The target was a HigA family addiction module antidote protein from Sutterella, or possibly one domain of it. HigA proteins are the antitoxin partners in bacterial toxin-antitoxin systems.

Target sequence: MAQQNKGKGRSRRSGSGSTKGQNTLQHPGAVLAQILEDTPTALAAKWFSLSEAELLAVLEGRAPMTAAMAQQAGAVFGTGSAPWLEMQSAWDAAHAETNAPQH

The binding site spanned several helices and their adjoining loops, combining hydrophobic side chains with an acidic patch. The binder was an antibody Fv, with its heavy chain (HC) and light chain (LC) each numbered sequentially here rather than by an antibody convention. All the structures and binding effects that follow were computed, and none was measured.

Starting design: VH: QVQLVQSGAEVKKPGASVKVSCKASGYYFGFSVMNWMRQAPGQGLEWMGWIKNYTGETTYADKFQGRVTFTLDTSISTAYMELSRLRSDDTAVYYCAREYGGYRGLDYWGQGTLVTVSS VL: DVVMTQSPLSLPVTLGQPASISCRSSQSLVDSFGLNMLHWYLQKPGQSPQLLIYLASYRRSGVPDRFSGSGSGTDFTLKISRVEAEDVGVYYCMQNLELPLTFGQGTKLEIK

Modelled complex:
Amino acid sequence: MAQQNKGKGRSRRSGSGSTKGQNTLQHPGAVLAQILEDTPTALAAKWFSLSEAELLAVLEGRAPMTAAMAQQAGAVFGTGSAPWLEMQSAWDAAHAETNAPQH
Amino acid sequence: QVQLVQSGAEVKKPGASVKVSCKASGYYFGFSVMNWMRQAPGQGLEWMGWIKNYTGETTYADKFQGRVTFTLDTSISTAYMELSRLRSDDTAVYYCAREYGGYRGLDYWGQGTLVTVSS
Amino acid sequence: DVVMTQSPLSLPVTLGQPASISCRSSQSLVDSFGLNMLHWYLQKPGQSPQLLIYLASYRRSGVPDRFSGSGSGTDFTLKISRVEAEDVGVYYCMQNLELPLTFGQGTKLEIK
Repeated sequence: MAQQNKGKGRSRRSGSGSTKGQNTLQHPGAVLAQILEDTPTALAAKWFSLSEAELLAVLEGRAPMTAAMAQQAGAVFGTGSAPWLEMQSAWDAAHAETNAPQH
Repeated sequence: QVQLVQSGAEVKKPGASVKVSCKASGYYFGFSVMNWMRQAPGQGLEWMGWIKNYTGETTYADKFQGRVTFTLDTSISTAYMELSRLRSDDTAVYYCAREYGGYRGLDYWGQGTLVTVSS
Repeated sequence: DVVMTQSPLSLPVTLGQPASISCRSSQSLVDSFGLNMLHWYLQKPGQSPQLLIYLASYRRSGVPDRFSGSGSGTDFTLKISRVEAEDVGVYYCMQNLELPLTFGQGTKLEIK
């Protein structure tokens, strides 16, 4: 069962016209991987000014989508950077609980 | 799996309006652009315009400006195209097709909706 | 508007033989990354168009390797190395570098 999003109250939507249909927590790299499908990773890495390895790390959820990368994604996909940044922030908040300093 | 499912065929009289729906599934709807095309019987493909699913921003081809309106219901991942003041040469199959950033073109298309305008 | 011109418009082909379709644009389709914003579609009888080739030469996953695209700038070619019965339909090139998006007139491929 997919984990319930702890930070979803602010990242999900505040009213009508928001990006509906995305009520499960996803790393922005997972969404980008859906978009890219069979697009060669080396080709897509050029769009983000990343090495292929850096892009793969983001696609696999091993590295965050940075503010610079969110800006490029926003331009390339016509969304602006905000929804990408919000998605990364929600991911970080949910996974900070597992990485939070303890004891 | 990605799917775009359009509403059923319509028969209209000249002067009426038609509203075609396009329900998307299997992908993150908000980060794509929905394009609308039409194809008259035996003819080629004609772009009508697009709507950016996140912002609701629209661009209409000049030929349709003032007669076509694109809208969204993001809560059900559905795009709509409404064409007003129909005339017989609006008889065509109308298609929705998604676009992610443009580098894959129009990679998924709806099944098409036949709109027949008979006098 | 960018005008897309296909030739031939009608292409009868014997099964197992090669086919070639030309697409010319009225202006360069190269974007700021050096990519050709030219895509090929097949509309099989009674179906909606389906993407075959994107960015002039990248074959979509699931498209048989007998299909290949080439060209750059203003001149583009789609080739089918050995035509099969399932390849029948209308082929369109489309550009999305400039608005409005524009299609070629279509090339109807038939088995003779």

In the starting model, HC Tyr28, Phe31 and Tyr54 covered a target surface that included Val31, Pro83, Trp84 and Met87. HC Arg98 and Arg104, both in CDR-H3, faced the acidic patch formed by target Glu37 and Asp38. HC Tyr103 and the light chain loops gathered around target Leu43 and Trp47. This design was the first baseline, and each mutant was built from, and compared with, the best design up to that point.

HC Tyr103Ala was predicted to diminish binding. The CDR-H3 tyrosine had rested against target Trp47 and Val76, whereas alanine reached only Trp47, and the antibody shifted on the target. A methyl group probably covered too little of this hydrophobic surface to stand in for a ring.

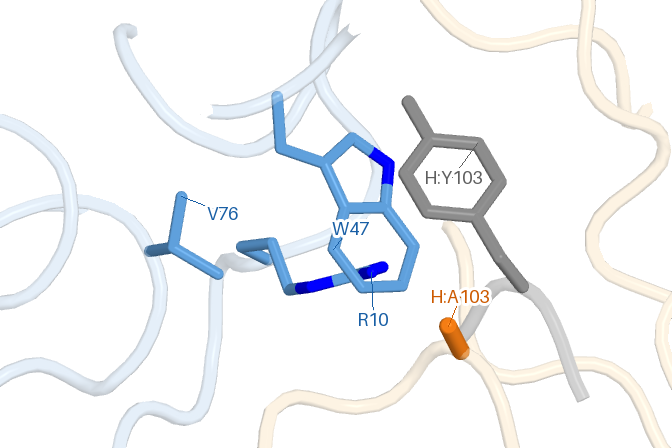
HC Tyr103Ala, with the old side chain in gray, the new one in orange, and target Arg10, Trp47 and Val76 in blue. The close-ups each come from a single predicted structure, whose polar contacts are dashed; the description keeps to bonds found in a majority of the models.

HC Tyr103Met left predicted binding about the same. In a shifted pose, methionine kept the contact with target Trp47 and exchanged Val76 for Thr39, Leu43 and Ala44, while LC Leu55 also reached target Leu43. Set beside the alanine result, this suggested that hydrophobic bulk mattered more here than aromatic character. The baseline kept its tyrosine.

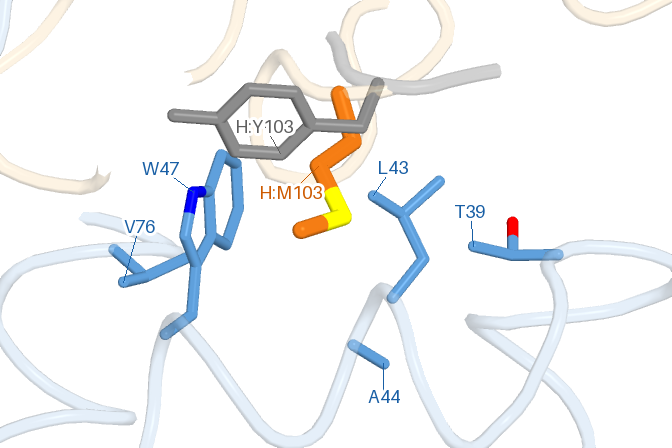
HC Tyr103Met among target Thr39, Leu43, Ala44, Trp47 and Val76.

LC Tyr58Met, in CDR-L2, gave a better predicted binder and became the baseline. Tyrosine had touched target Pro40 and Leu43, and the slimmer methionine retained only Pro40, so the local contacts did not explain the gain. It may have arisen across the interface, where HC Tyr100 now packed against and hydrogen-bonded to target Gln34, and HC Tyr28 gained a backbone hydrogen bond with the same residue.

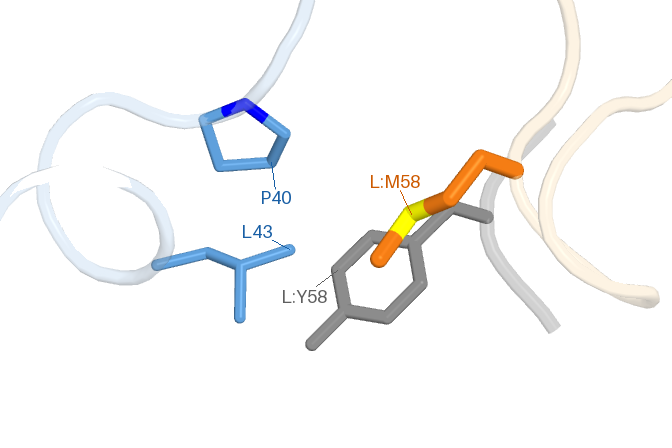
LC Tyr58Met beside target Pro40 and Leu43.

Combining HC Tyr100Phe with LC Ser61Lys was predicted to diminish binding sharply. Without its hydroxyl, the CDR-H3 ring stayed on target Ile35 but lost its hydrogen bond and packing with Gln34. The lysine in CDR-L2 preserved serine's contacts with target Asp38, although LC Tyr54 lost its packing and backbone hydrogen bond there as the pose moved. New hydrogen bonds from HC Arg104 to target Leu36 and Thr39 apparently did not compensate. Either substitution could have caused the decline, and neither was kept.

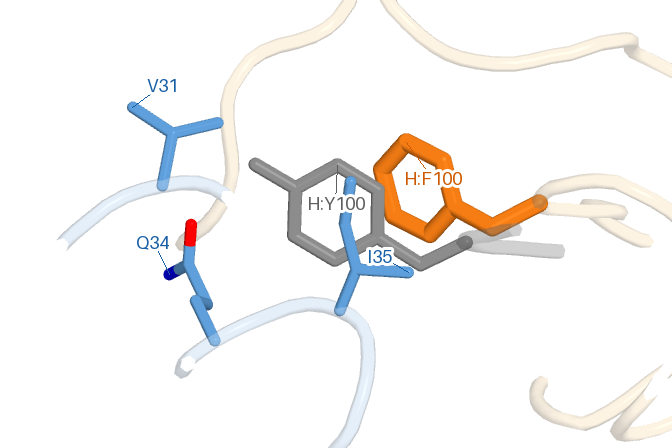
HC Tyr100Phe with target Val31, Gln34 and Ile35.

The mutant carrying HC Phe29Tyr and HC Tyr100His was a poorer predicted binder. HC position 29, in CDR-H1, had no stable contact with the target as either residue. Histidine only grazed target Ile35, where tyrosine had engaged both Gln34 and Ile35, and the pose changed. The smaller, more polar ring was a plausible cause, though an indirect effect from position 29 could not be excluded.

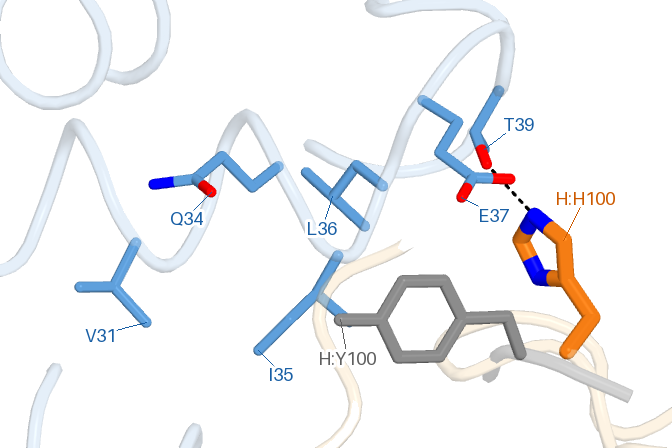
HC Tyr100His near target Val31, Gln34, Ile35 and Glu37.

HC Tyr108Asn made little difference to predicted binding and was not adopted. The tyrosine at the end of CDR-H3 had packed against target Glu37 and hydrogen-bonded to it, while the shorter asparagine made no lasting contact. LC Arg60 formed a salt bridge with that glutamate, which may have offset the loss.

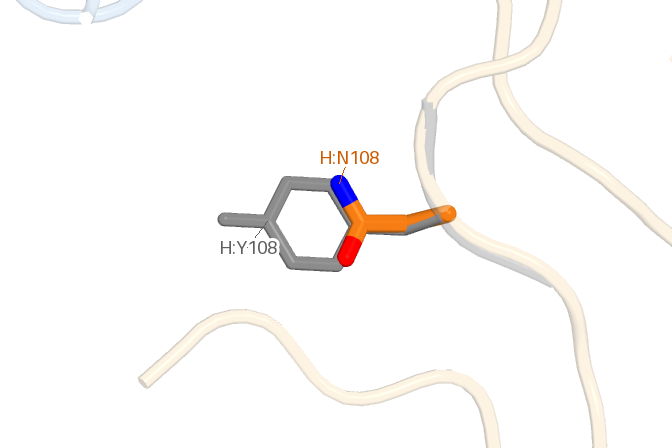
HC Tyr108Asn, with the old binder laid onto the new pose and no target residue close enough to draw.

HC Tyr28Leu was predicted to boost binding. In the baseline, this CDR-H1 tyrosine lay against target Asn23, Val31 and Met87 and made a backbone hydrogen bond with Gln34. Leucine settled instead against Gln34 and Ile35 as the antibody repositioned. HC Phe31 also reached target Ile35, HC Lys52 met target Gly78, and HC Tyr100 left target Gln34 for Glu37. The compact, branched side chain may have let the heavy chain fit better around this helix, even at the cost of the hydrogen bond from HC Tyr100. The new baseline carried both HC Leu28 and LC Met58.

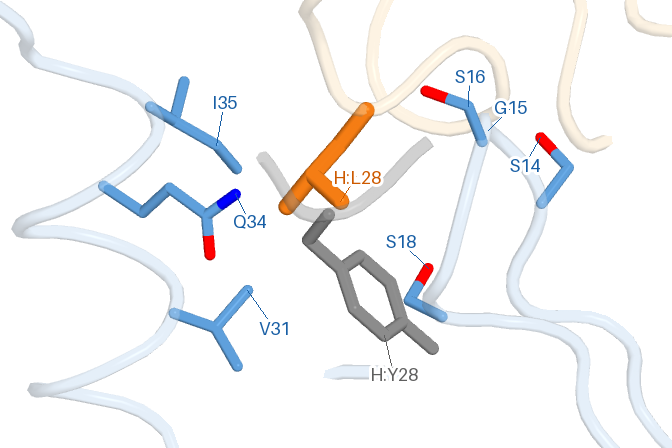
HC Tyr28Leu with target residues including Val31, Gln34 and Ile35.

Pairing HC Phe31Tyr with HC Tyr54Phe produced a comparable predicted binder, so the baseline stood. The new CDR-H1 tyrosine held on to target Val31, Ile35, Thr79 and Trp84 but lost Met87. In CDR-H2, phenylalanine covered target Thr79 and Pro83 just as tyrosine had. Both positions seemed to work mainly through their rings, with the hydroxyl groups mattering little in this combination.

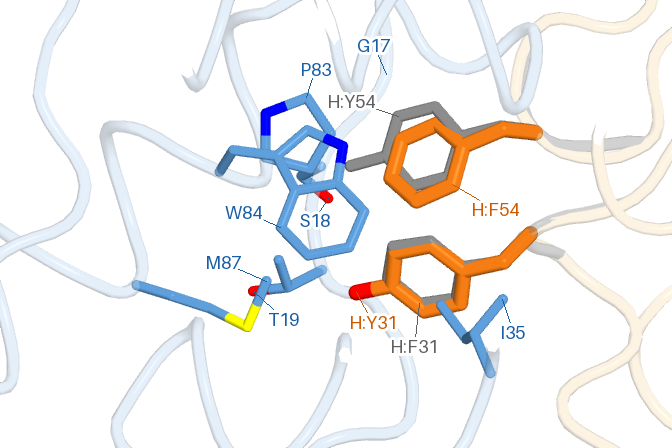
HC Phe31Tyr and HC Tyr54Phe, with the old binder laid onto the new pose, near target residues including Ile35, Pro83, Trp84 and Met87.

HC Leu28Tyr together with HC Thr55Ile made a far poorer predicted binder. The restored tyrosine left target Gln34 and Ile35 for Gln26, Val31 and Met87. In CDR-H2, threonine had brushed target Gly78 and Thr79, but isoleucine found no steady partner, and the neighboring HC Lys52 and Tyr54 lost their hold on that loop in the altered pose. The result agreed with the earlier preference for leucine at HC position 28, although the isoleucine may have added a penalty of its own.

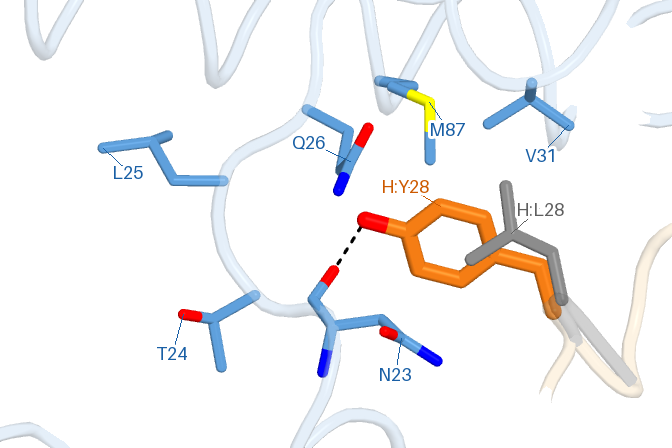
HC Leu28Tyr, with the old binder laid onto the new pose, near target Asn23, Gln26, Val31 and Met87.

HC Arg98Tyr was predicted to diminish binding greatly. Arginine had formed a salt bridge from the base of CDR-H3 to target Glu37, and the uncharged tyrosine had no consistent target contact. The pose moved, breaking the backbone-to-backbone hydrogen bond between HC Gly102 and target Val76. HC Arg104 picked up a salt bridge to Glu37 without rescuing the mutant, which suggested that the placement of the positive charge mattered.

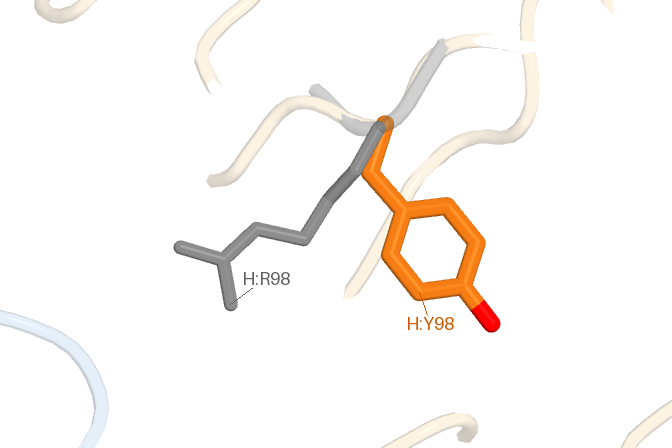
HC Arg98Tyr, with the old binder overlaid on the new pose and no target residue within drawing distance.

A mutant with LC Tyr54Lys and LC Ser61Lys was also a much poorer predicted binder. At framework position 54, lysine traded packing on target Leu43 for salt bridges with Glu37 and Asp38. At position 61, it lost serine's hydrogen bond to Asp38 and made nothing in return. Meanwhile, HC Leu28 and Phe31 both slipped off target Ile35. Matching the acidic patch with more positive charge may have drawn the antibody away from its hydrophobic contacts, though the two substitutions were not tested separately.

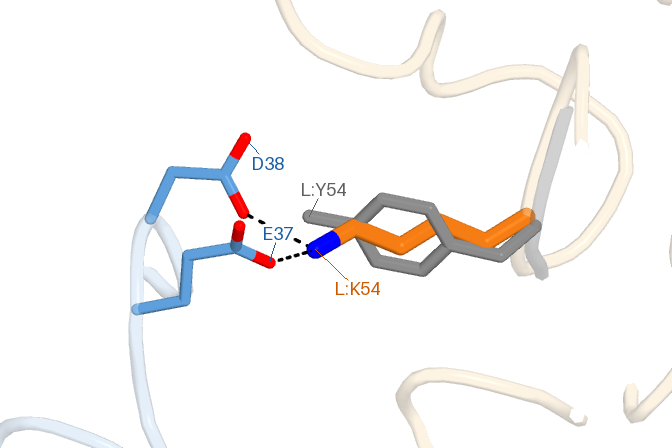
LC Tyr54Lys beside target Glu37 and Asp38, with the old binder laid onto the new pose.

LC Met58Leu was predicted to diminish binding severely. Methionine lay against target Leu43 in this baseline, whereas leucine contacted Pro40. The accompanying shift took HC Leu28 off target Ile35 and HC Phe31 off both Ile35 and Thr79. Although similar to methionine in size and hydrophobicity, leucine is branched and less flexible, so it may have been unable to fit without moving the whole interface.

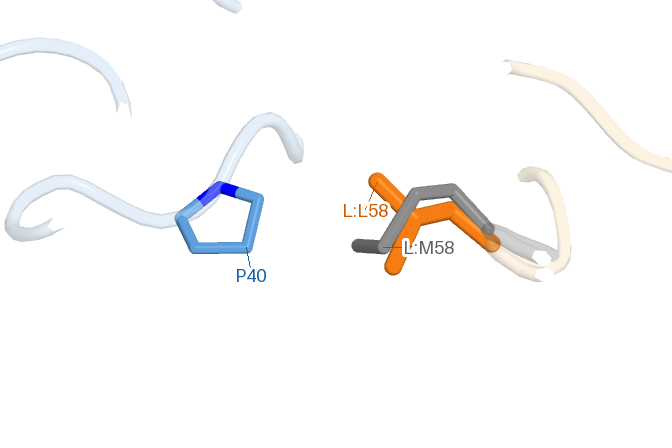
LC Met58Leu beside target Pro40, with the old binder laid onto the new pose.

LC Phe33Leu combined with LC Met58Tyr was predicted to boost binding, and both entered the baseline. In CDR-L1, leucine kept phenylalanine's contact with target Trp47 and gave up Gln72. The returning tyrosine at LC position 58 lay against target Leu43, as methionine had. The pose shifted, but the contacts offered no clear reason for the gain, and neither substitution could be credited alone. Since methionine had earlier outperformed tyrosine, the preference at position 58 may have depended on the rest of the design.

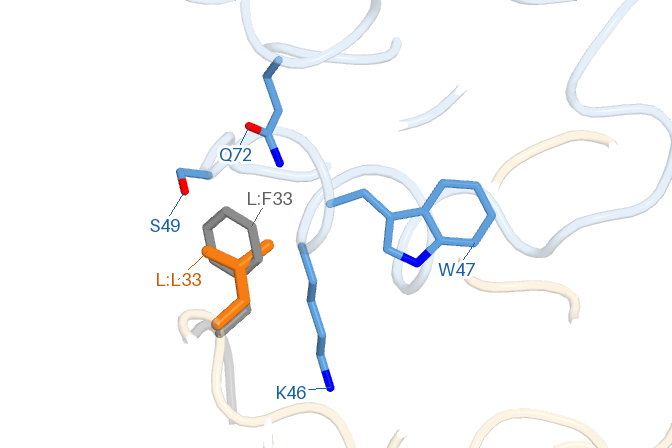
LC Phe33Leu with target Lys46, Trp47, Ser49 and Gln72.

HC Phe31Val yielded a far poorer predicted binder. Phenylalanine had spanned target Val31, Ile35, Thr79, Trp84 and Met87, while valine reached only Pro83 and Trp84. As the antibody moved, HC Leu28 also left target Gln34 and Ile35. Given that tyrosine had been tolerated here, a large ring was probably needed to bridge the hydrophobic faces of these helices.

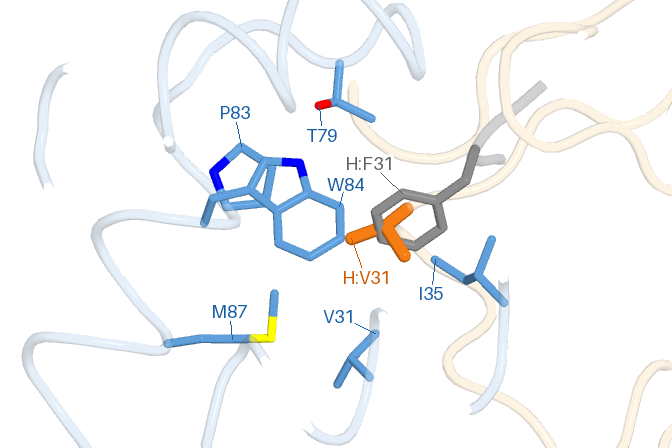
HC Phe31Val among target Val31, Ile35, Thr79, Pro83, Trp84 and Met87.

HC Arg98His with LC Tyr54Trp was predicted to diminish binding by a wide margin. Tryptophan extended the light chain's contact from target Leu43 to Thr39 and Pro40 as well, but the shorter, mostly neutral histidine lost the salt bridge to target Glu37. The pose changed, and HC Gly102 again lost its hydrogen bond to target Val76. The resemblance to HC Arg98Tyr pointed to the missing arginine, without ruling out a contribution from the tryptophan.

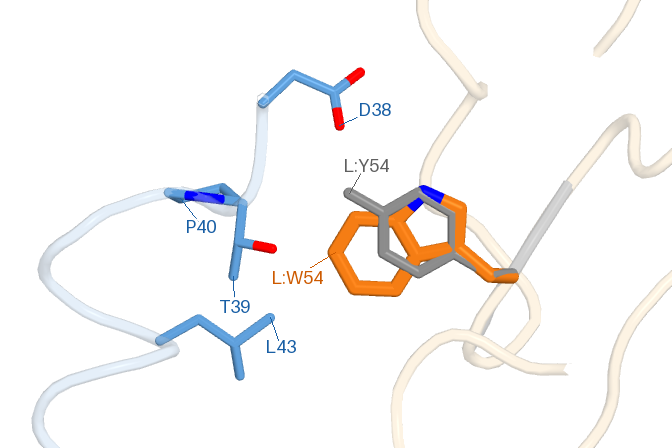
LC Tyr54Trp near target Asp38, Thr39, Pro40 and Leu43, with the old binder laid onto the new pose.

The best design overall was the baseline established by LC Phe33Leu and LC Met58Tyr. Because LC position 58 had returned to tyrosine, it differed from the start only by HC Tyr28Leu and LC Phe33Leu. It was a far better predicted binder than the starting design, with a confidently modelled interface.

Final design: VH: QVQLVQSGAEVKKPGASVKVSCKASGYLFGFSVMNWMRQAPGQGLEWMGWIKNYTGETTYADKFQGRVTFTLDTSISTAYMELSRLRSDDTAVYYCAREYGGYRGLDYWGQGTLVTVSS VL: DVVMTQSPLSLPVTLGQPASISCRSSQSLVDSLGLNMLHWYLQKPGQSPQLLIYLASYRRSGVPDRFSGSGSGTDFTLKISRVEAEDVGVYYCMQNLELPLTFGQGTKLEIK

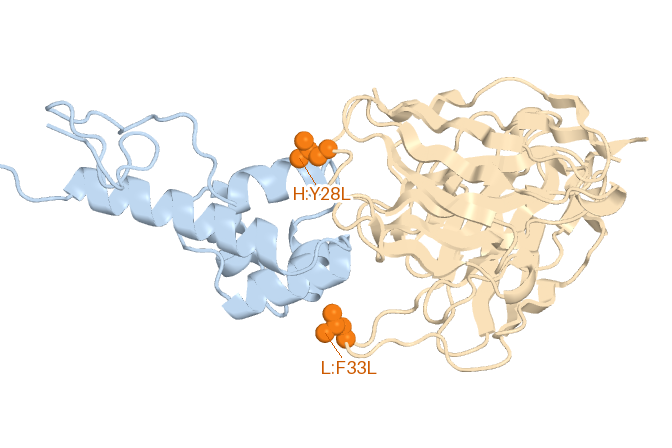
The whole final complex, with the target in pale blue, the binder in pale orange and the side chains that differ from the start as orange spheres.

Taken together, the predictions favored a binder that covered the hydrophobic surfaces on both sides of the acidic patch. Around target Ile35, Pro83 and Trp84, that meant leucine at HC 28 and a large aromatic ring at HC 31, supported by an aromatic at HC 54 and tyrosine at HC 100. Around target Leu43 and Trp47, it meant a bulky residue such as tyrosine or methionine at HC 103, with leucine at LC 33 and tyrosines at LC 54 and 58 in the best combination. Methionine also served at LC 58. At the acidic patch itself, the models favored arginine at HC 98 paired with target Glu37, and the best design kept LC Ser61 hydrogen-bonded to target Asp38.

The predictions argued against small side chains at HC 31 or 103, leucine at LC 58 and removal of HC Arg98. Replacing HC Tyr100 or adding light chain lysines near the acidic patch also fared poorly, though only paired substitutions tested those changes. New salt bridges were no guarantee of better predicted binding, and many of the largest declines came with the heavy chain losing its packing around target Ile35.